Q: Here is the target, an AraC effector-binding domain-containing protein from Methanobacteriales: MIYLDIDDKIVPEEKLALITKIGPPEMIGVLIEDIAYWAGANKVKITGPPFAIYYSNPQSVPPEEFKYDVGFPIEGEVSGTDKIMIVTIPEHRVVYAMHKGPYSTISQVYDSMVEFVLANNYDVIGSPKEIYINNPEEVPASELLTEIQFPVIKM

And here is the starting design, a 76-residue minibinder: LRRPPSAEPDDDALYAFAYMGEQFKSAMAQGREFPLELAKAIFEMYEYLKAKGIDRKKVESYADTVEEVVEYIKAQ

Folding the sequences together gives this model.
Amino acid sequence: MIYLDIDDKIVPEEKLALITKIGPPEMIGVLIEDIAYWAGANKVKITGPPFAIYYSNPQSVPPEEFKYDVGFPIEGEVSGTDKIMIVTIPEHRVVYAMHKGPYSTISQVYDSMVEFVLANNYDVIGSPKEIYINNPEEVPASELLTEIQFPVIKM
Amino acid sequence: LRRPPSAEPDDDALYAFAYMGEQFKSAMAQGREFPLELAKAIFEMYEYLKAKGIDRKKVESYADTVEEVVEYIKAQ
């Protein structure tokens, strides 16, 4: 998509199951399947698409040093494992945009979102989140849908 | 559906404070670095929300976290 709609919304409180990873992001698919398997084995309800939260700037560190979380929103009372952490994220505001296309072209959306937050008096208060709406094993790359969120406060 | 901007700026401050507080707790639990400017913002927002008496019970539930934030700032 060449043209973007960028807006803000309040994300409600969510419970998340997360794995923290240091290393190249091609491992994300494996980690998603690990969490999905754990959820099935423990009868944990997954309530939305998988996501990643990126703690490293890709322009500042090599891929083997990328820090990120991979996870799912979940429902129910459950304990994690030594690898899977359960966290509750409170209600918060995000600036968001939808990307349609290959993951290699997502950086254009980030650039536009950075311009939007600066132009509209937002401050970014955390790390970006990518929500993988559909599965790359099920659709061609041109049809991938990714929602990108910046957590913000409106000044 | 587009949501209009909040007419209550103190609600937005409370949202941001709670979010950043939970992110700090997560970072410490995972051994991650936390951005110093965000740590300072947590403390400043805590003091602001306390002074205004906004949602006293929720704000006070972060008191231990804010103590850890202050120690984190001092260690930088």

Where do they meet?

A: The binder's first helix lies across the target's nonpolar Ile89, Pro90, Ile125, Pro151 and Ile153, beside its charged Glu91 and Arg93. All structures and binding outcomes here are predictions, with no measurements behind them.

Q: Would you keep or drop a candidate with binder substitutions Asp12→Glu and Leu38→Lys?

A: Drop it; predicted binding suffers badly. Asp12 formed a salt bridge with target Arg93, and Leu38 touched target Ile125. Placing charge against isoleucine may be costly, but no reliable complex emerges, and neither substitution is isolated.

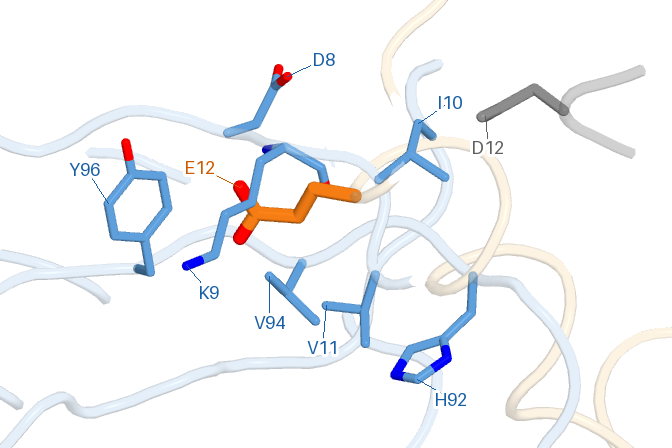
Asp12→Glu on the earlier pose, near target Lys9, Ile10 and His92, with the old side chain gray, the new orange and target residues blue. Throughout, dashed lines are the polar contacts of just the one model drawn; the text follows the consensus of the predictions, so the two can differ.

Q: Is Tyr15→Arg worse at binding than the starting design?

A: No, it is predicted to be far better, and becomes the best design so far. Tyrosine touched target Ile10 and hydrogen-bonded to target Glu91. Arginine keeps both partners, forms a salt bridge with the glutamate and reaches target His92, which may outweigh the like charge of nearby target Arg93.

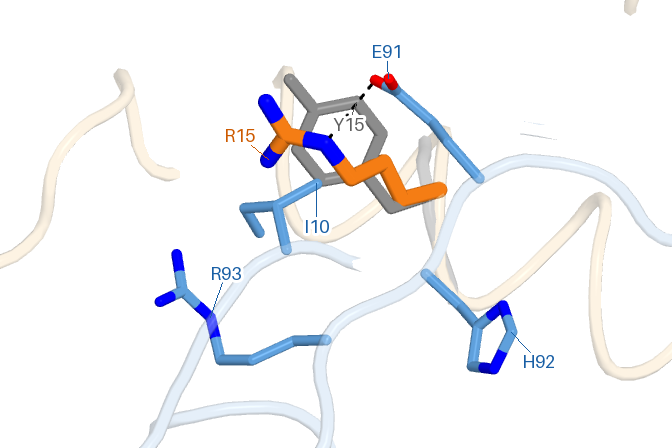
Tyr15→Arg beside target Ile10, Glu91, His92 and Arg93.

Q: Is binding preserved, improved or reduced following Ala18→Tyr and Met20→Leu?

A: Reduced, in the prediction. Binder position 18 still meets target Pro90, and position 20 target Ile125, so the contacts don't explain the decline.

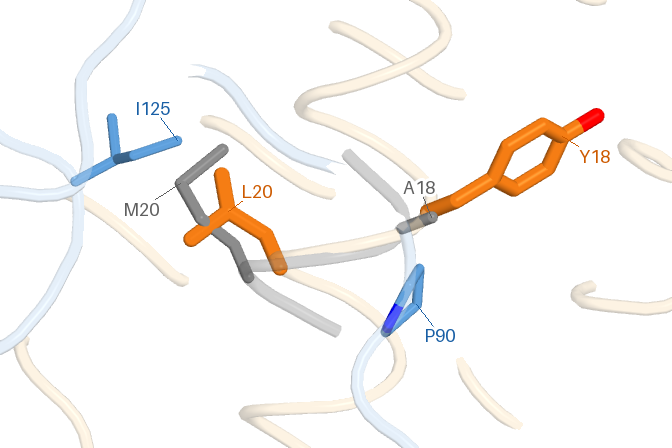
Ala18→Tyr and Met20→Leu with target Pro90 and Ile125.

Q: Do Ala16→Tyr and Arg32→Met improve complementarity?

A: No, modelled binding worsens sharply, with no trustworthy placement. Ala16 sat against target Ile153, and Arg32 against target Tyr55. An aromatic ring may not fit where a methyl group did, though either change could contribute.

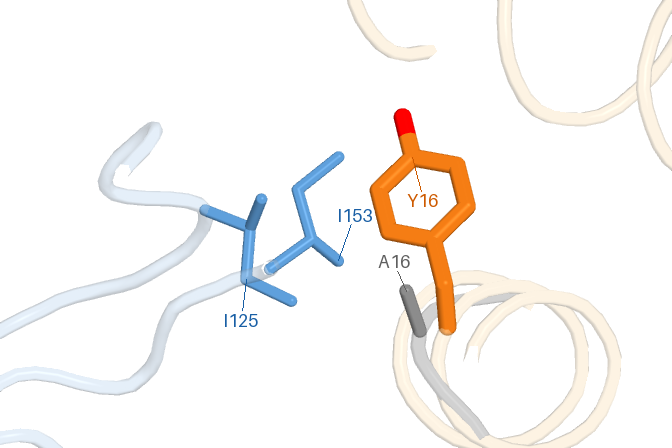
Ala16→Tyr near target Ile125 and Ile153.

Q: Would you keep Ala18→Val with Met20→Ala?

A: No; expected binding falls steeply, and the binder's position becomes uncertain. Branched valine may suit the helix poorly beside target Pro90, while alanine may fall short of target Ile125, which methionine reached.

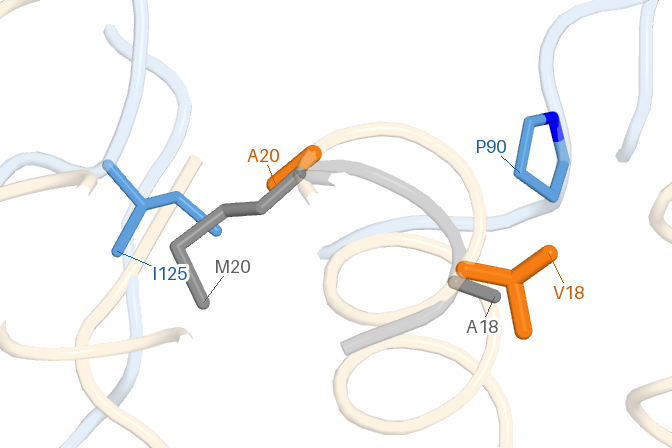
Ala18→Val and Met20→Ala on the earlier pose, with target Pro90 and Ile125.

Q: Is the candidate with Arg32→Met and Leu38→Trp worse than the best design so far?

A: No, its predicted binding is about equivalent, and it isn't carried forward. Methionine keeps target Tyr55 and adds Lys67. Tryptophan spreads from target Ile125 onto Val124 and Gly126, hydrogen-bonding to the valine's backbone, while binder Gln30 stops packing against target Thr20. Methionine being tolerated here casts suspicion on Ala16→Tyr earlier.

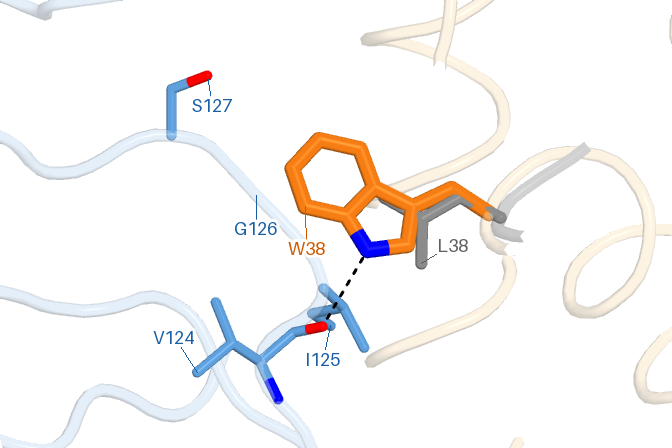
Leu38→Trp beside target Val124, Ile125 and Gly126.

Q: What happens to binding following Leu1→Lys and Ala16→Arg?

A: It is predicted to drop greatly, leaving no dependable complex. Leu1 had no steady partner, whereas Ala16 lay against target Ile153, so crowding at position 16 is again plausible.

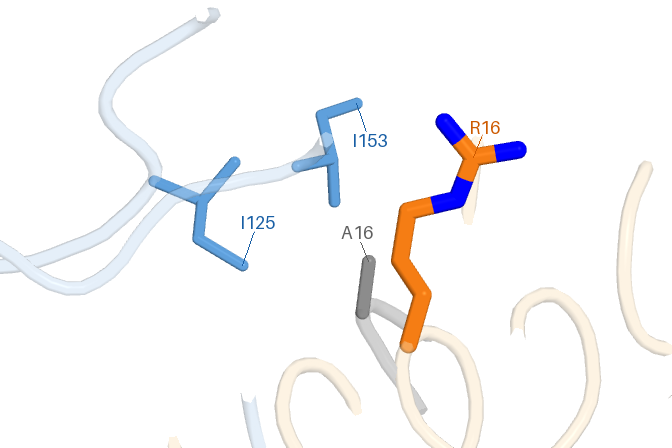
Ala16→Arg near target Ile125 and Ile153.

Q: Does Arg15→Gln improve the fit?

A: No, computed binding is far worse. Glutamine hydrogen-bonds to target Glu91 but gives up the salt bridge and the contacts with target Ile10 and His92. Perhaps that repays too little of the cost of partly burying a polar group.

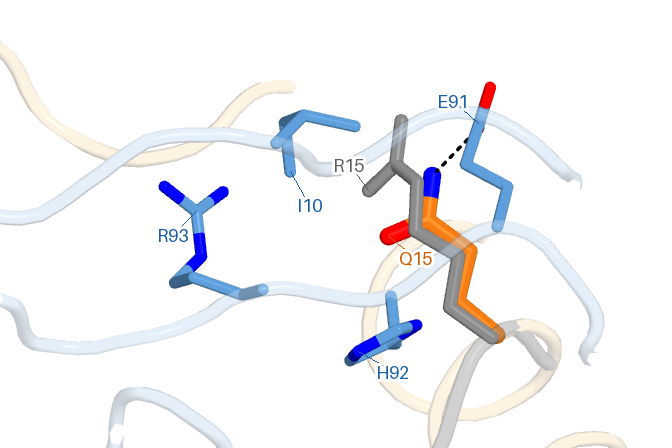
Arg15→Gln with target Ile10, Glu91, His92 and Arg93.

Q: Keep or drop Ala13→Val with Gln30→Ala?

A: Drop it; predicted binding suffers heavily, with no convincing arrangement. Ala13 only grazed target Ile153, and Gln30 hydrogen-bonded to target Thr20. Added bulk, the missing polar group or both could be responsible.

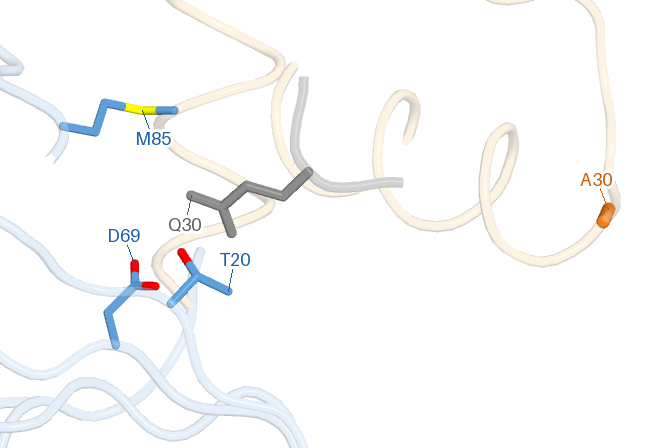
Gln30→Ala on the earlier pose, near target Thr20, Asp69 and Met85.

Q: Does a candidate with Arg15→Met and Leu38→Ala bind worse?

A: Yes, it is expected to. Methionine still touches target Ile10 and Glu91 but cannot form a salt bridge. Alanine loses target Ile125, and binder Gln30 no longer rests against target Thr20. These losses can't be weighed separately.

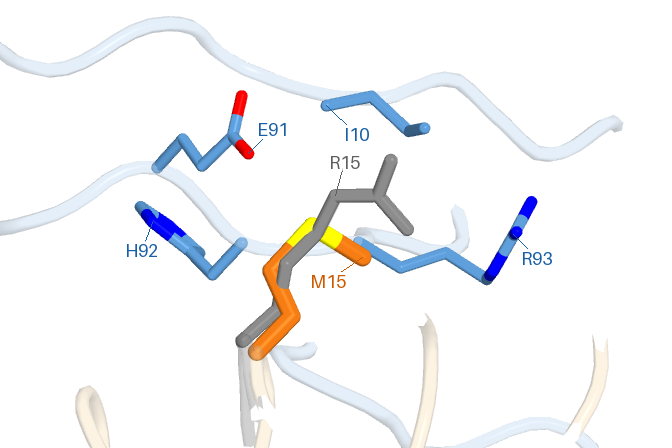
Arg15→Met beside target Ile10, Glu91, His92 and Arg93.

Q: Is binding preserved after Tyr19→Asn and Gln30→Lys?

A: No, it is greatly reduced in the prediction, and the binder finds no reliable position. Tyr19 nestled among target Ile89, His92, Ile125 and Pro151, a space that small, polar asparagine probably cannot fill. Gln30's hydrogen bond to target Thr20 may also be missed.

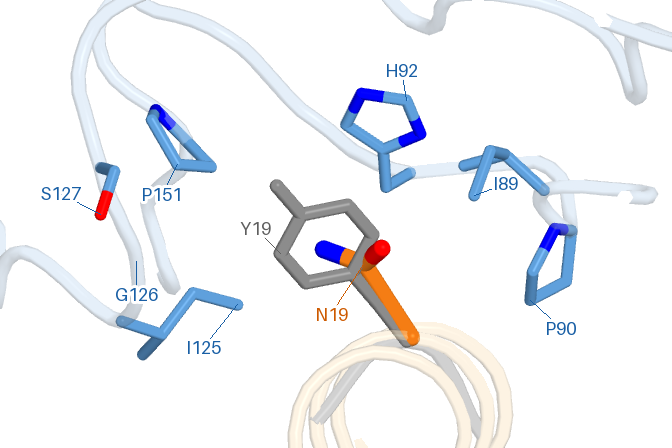
Tyr19→Asn on the earlier pose, among target Ile89, His92, Ile125 and Pro151.

Q: Do Glu8→Tyr and Phe43→Val improve complementarity?

A: Yes, modelled binding improves, and both are carried forward. Glu8 had no steady partner; tyrosine hydrogen-bonds to target Asp123 and lies against target Ile153, Lys154 and Met155. Binder Leu1 and Arg2 also gain contacts. Position 43 makes no steady contact either way, so tyrosine is the likelier cause, though it isn't isolated.

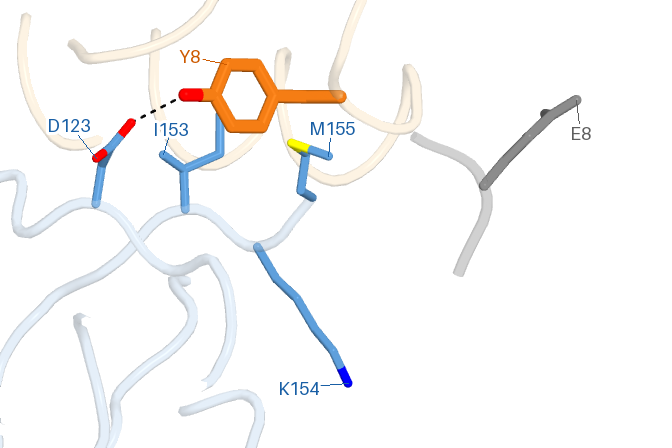
Glu8→Tyr near target Asp123, Ile153, Lys154 and Met155, with the old binder laid onto the new pose.

Q: Would you keep Tyr8→Lys with Glu22→Met?

A: I would drop it; predicted binding is much weaker. Lysine holds none of tyrosine's contacts, and binder Leu1 and Arg2 lose some of theirs, although binder Gln30 gains target Met85. Position 22 still touches target Pro90, which suggests the trouble lies in the binder's opening loop.

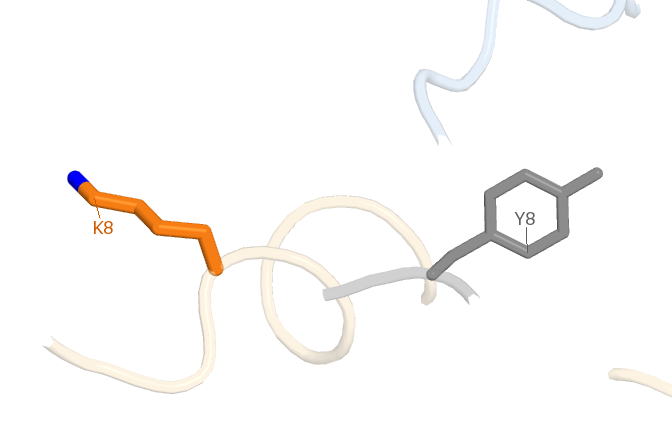
Tyr8→Lys, with the old binder laid onto the new pose and no target residue close enough to draw.

Q: Is Asp12→Glu with Ser26→Ile worse than the best design so far?

A: No, it is predicted to bind better and takes over. Glutamate retains the salt bridge to target Arg93 and the hydrogen bond to target Lys154's backbone, and now packs against that lysine. Isoleucine reaches target Val87, a nonpolar contact serine lacked. Binder Gln30 gains target Asp69 and Met85, while binder Leu1 leaves target Ile153. Either substitution could drive the gain, and Leu38→Lys now looks the likelier problem in the first candidate.

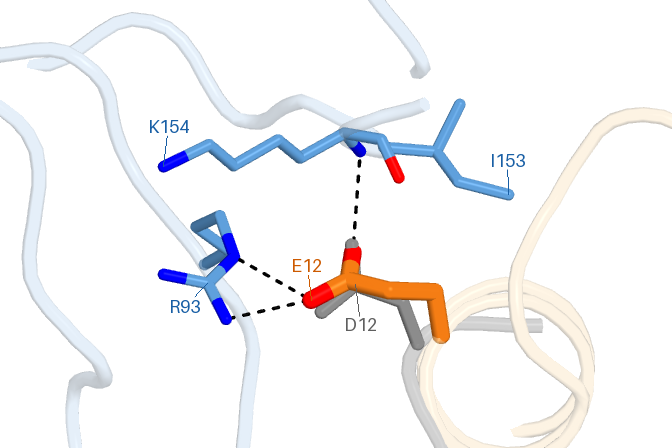
Asp12→Glu beside target Arg93, Ile153 and Lys154.

Q: Is binding preserved, improved or reduced following Tyr8→Asn and Glu12→Tyr?

A: Severely reduced, by prediction, with no credible complex. Asparagine lacks the ring that lay on target Ile153 and Met155, and tyrosine lacks the charge that paired with target Arg93. Both may matter.

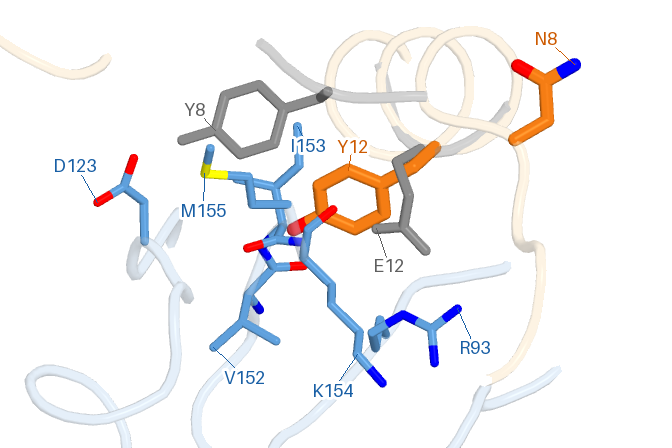
Tyr8→Asn and Glu12→Tyr on the earlier pose, near target Arg93, Asp123, Ile153 and Met155.

Q: Do Glu12→Arg and Glu22→Lys make a better match for the target?

A: No, computed binding is far poorer, and the placement is unreliable. Arginine would put a positive charge where glutamate paired with target Arg93, so repulsion is plausible. The effect of lysine beside target Pro90 is unresolved.

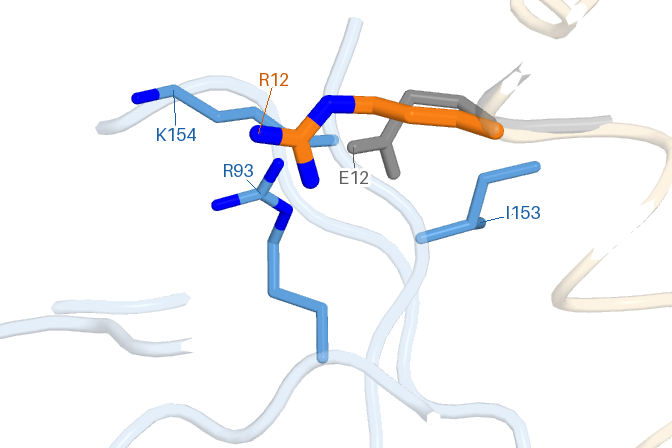
Glu12→Arg on the earlier pose, with target Arg93, Ile153 and Lys154.

Q: Would you keep or drop Arg15→Ala?

A: Either way; predicted binding hardly shifts, so arginine stays. Alanine merely brushes target Glu91, losing the salt bridge and target Ile10 and His92. The bridge therefore seems dispensable in this design. The contacts don't explain why glutamine fared so much worse, though that was in an earlier design.

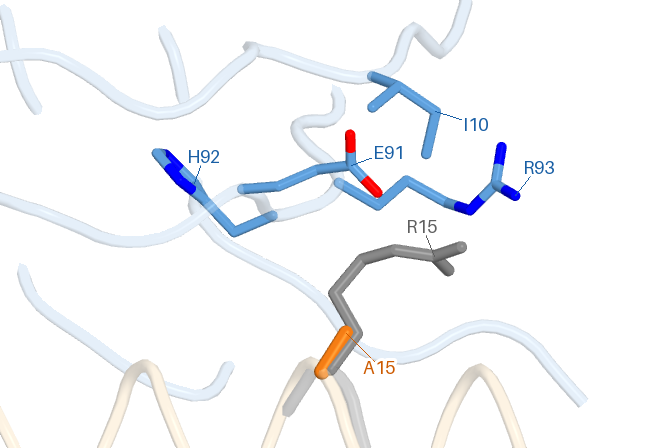
Arg15→Ala with target Ile10, Glu91, His92 and Arg93.

Q: Is the Ala18→Lys candidate worse at binding?

A: No, it is modelled as roughly equivalent, and alanine stays. Both side chains only skim target Pro90, so lysine may point toward solvent. Binder Gln30 loses its packing against target Thr20 without evident cost.

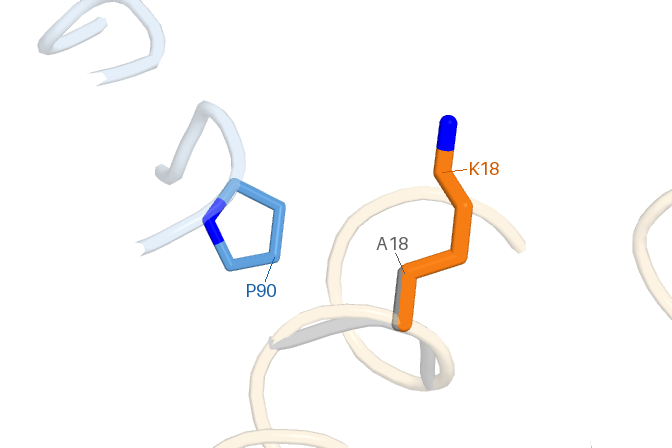
Ala18→Lys near target Pro90.

Q: How does binding fare following Tyr19→Asn and Arg32→Trp?

A: It is predicted to be reduced. Asparagine keeps only target His92, losing Ile89, Ile125 and Pro151. Tryptophan holds target Tyr55 and adds Thr20, Ile22, Lys67 and Tyr68, apparently without making up for the missing tyrosine.

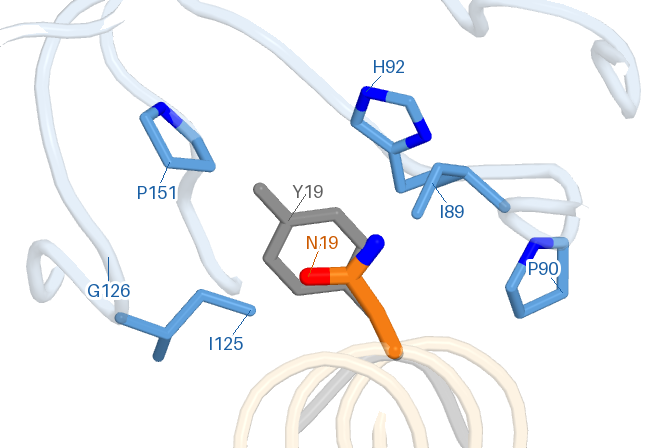
Tyr19→Asn among target Ile89, His92, Ile125 and Pro151.

Q: Which design is best overall?

A: The one combining Glu8→Tyr, Asp12→Glu, Tyr15→Arg, Ser26→Ile and Phe43→Val. It is predicted to bind far better than the start, with a confidently modelled interface.

Its sequence is: LRRPPSAYPDDEALRAFAYMGEQFKIAMAQGREFPLELAKAIVEMYEYLKAKGIDRKKVESYADTVEEVVEYIKAQ

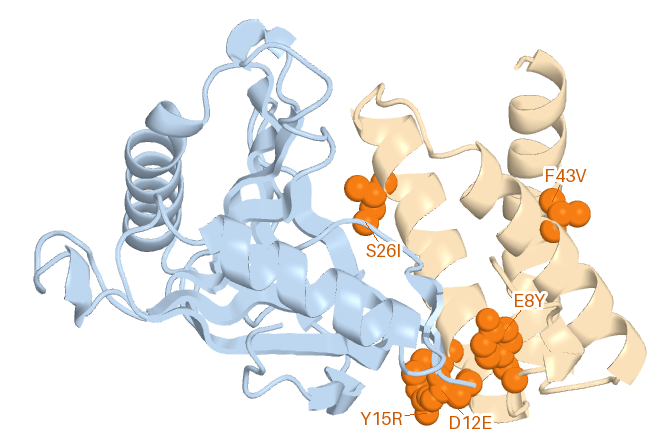
The final complex, with the target pale blue, the binder pale orange and side chains that differ from the start as orange spheres.

Q: What does this target want from a binder?

A: The predictions favor a helix carrying an acidic residue at position 12 for target Arg93, a small one at 16 against target Ile153, and tyrosine at 19 among target Ile89, His92, Ile125 and Pro151. They also favor binder Tyr8 beside target Asp123 and Met155, nonpolar side chains at 20 and 38 for target Ile125 and at 26 for target Val87, and binder Gln30 hydrogen-bonding to target Thr20 and Asp69. At binder position 15, arginine outranks tyrosine and glutamine, though alanine does about as well in the final design.

On the binder, they disfavor bulk at 16, positive charge at 12 or 38, and losing the rings at 8 or 19. Most of these preferences are inferred from paired substitutions, and extra contacts alone don't ensure better predicted binding.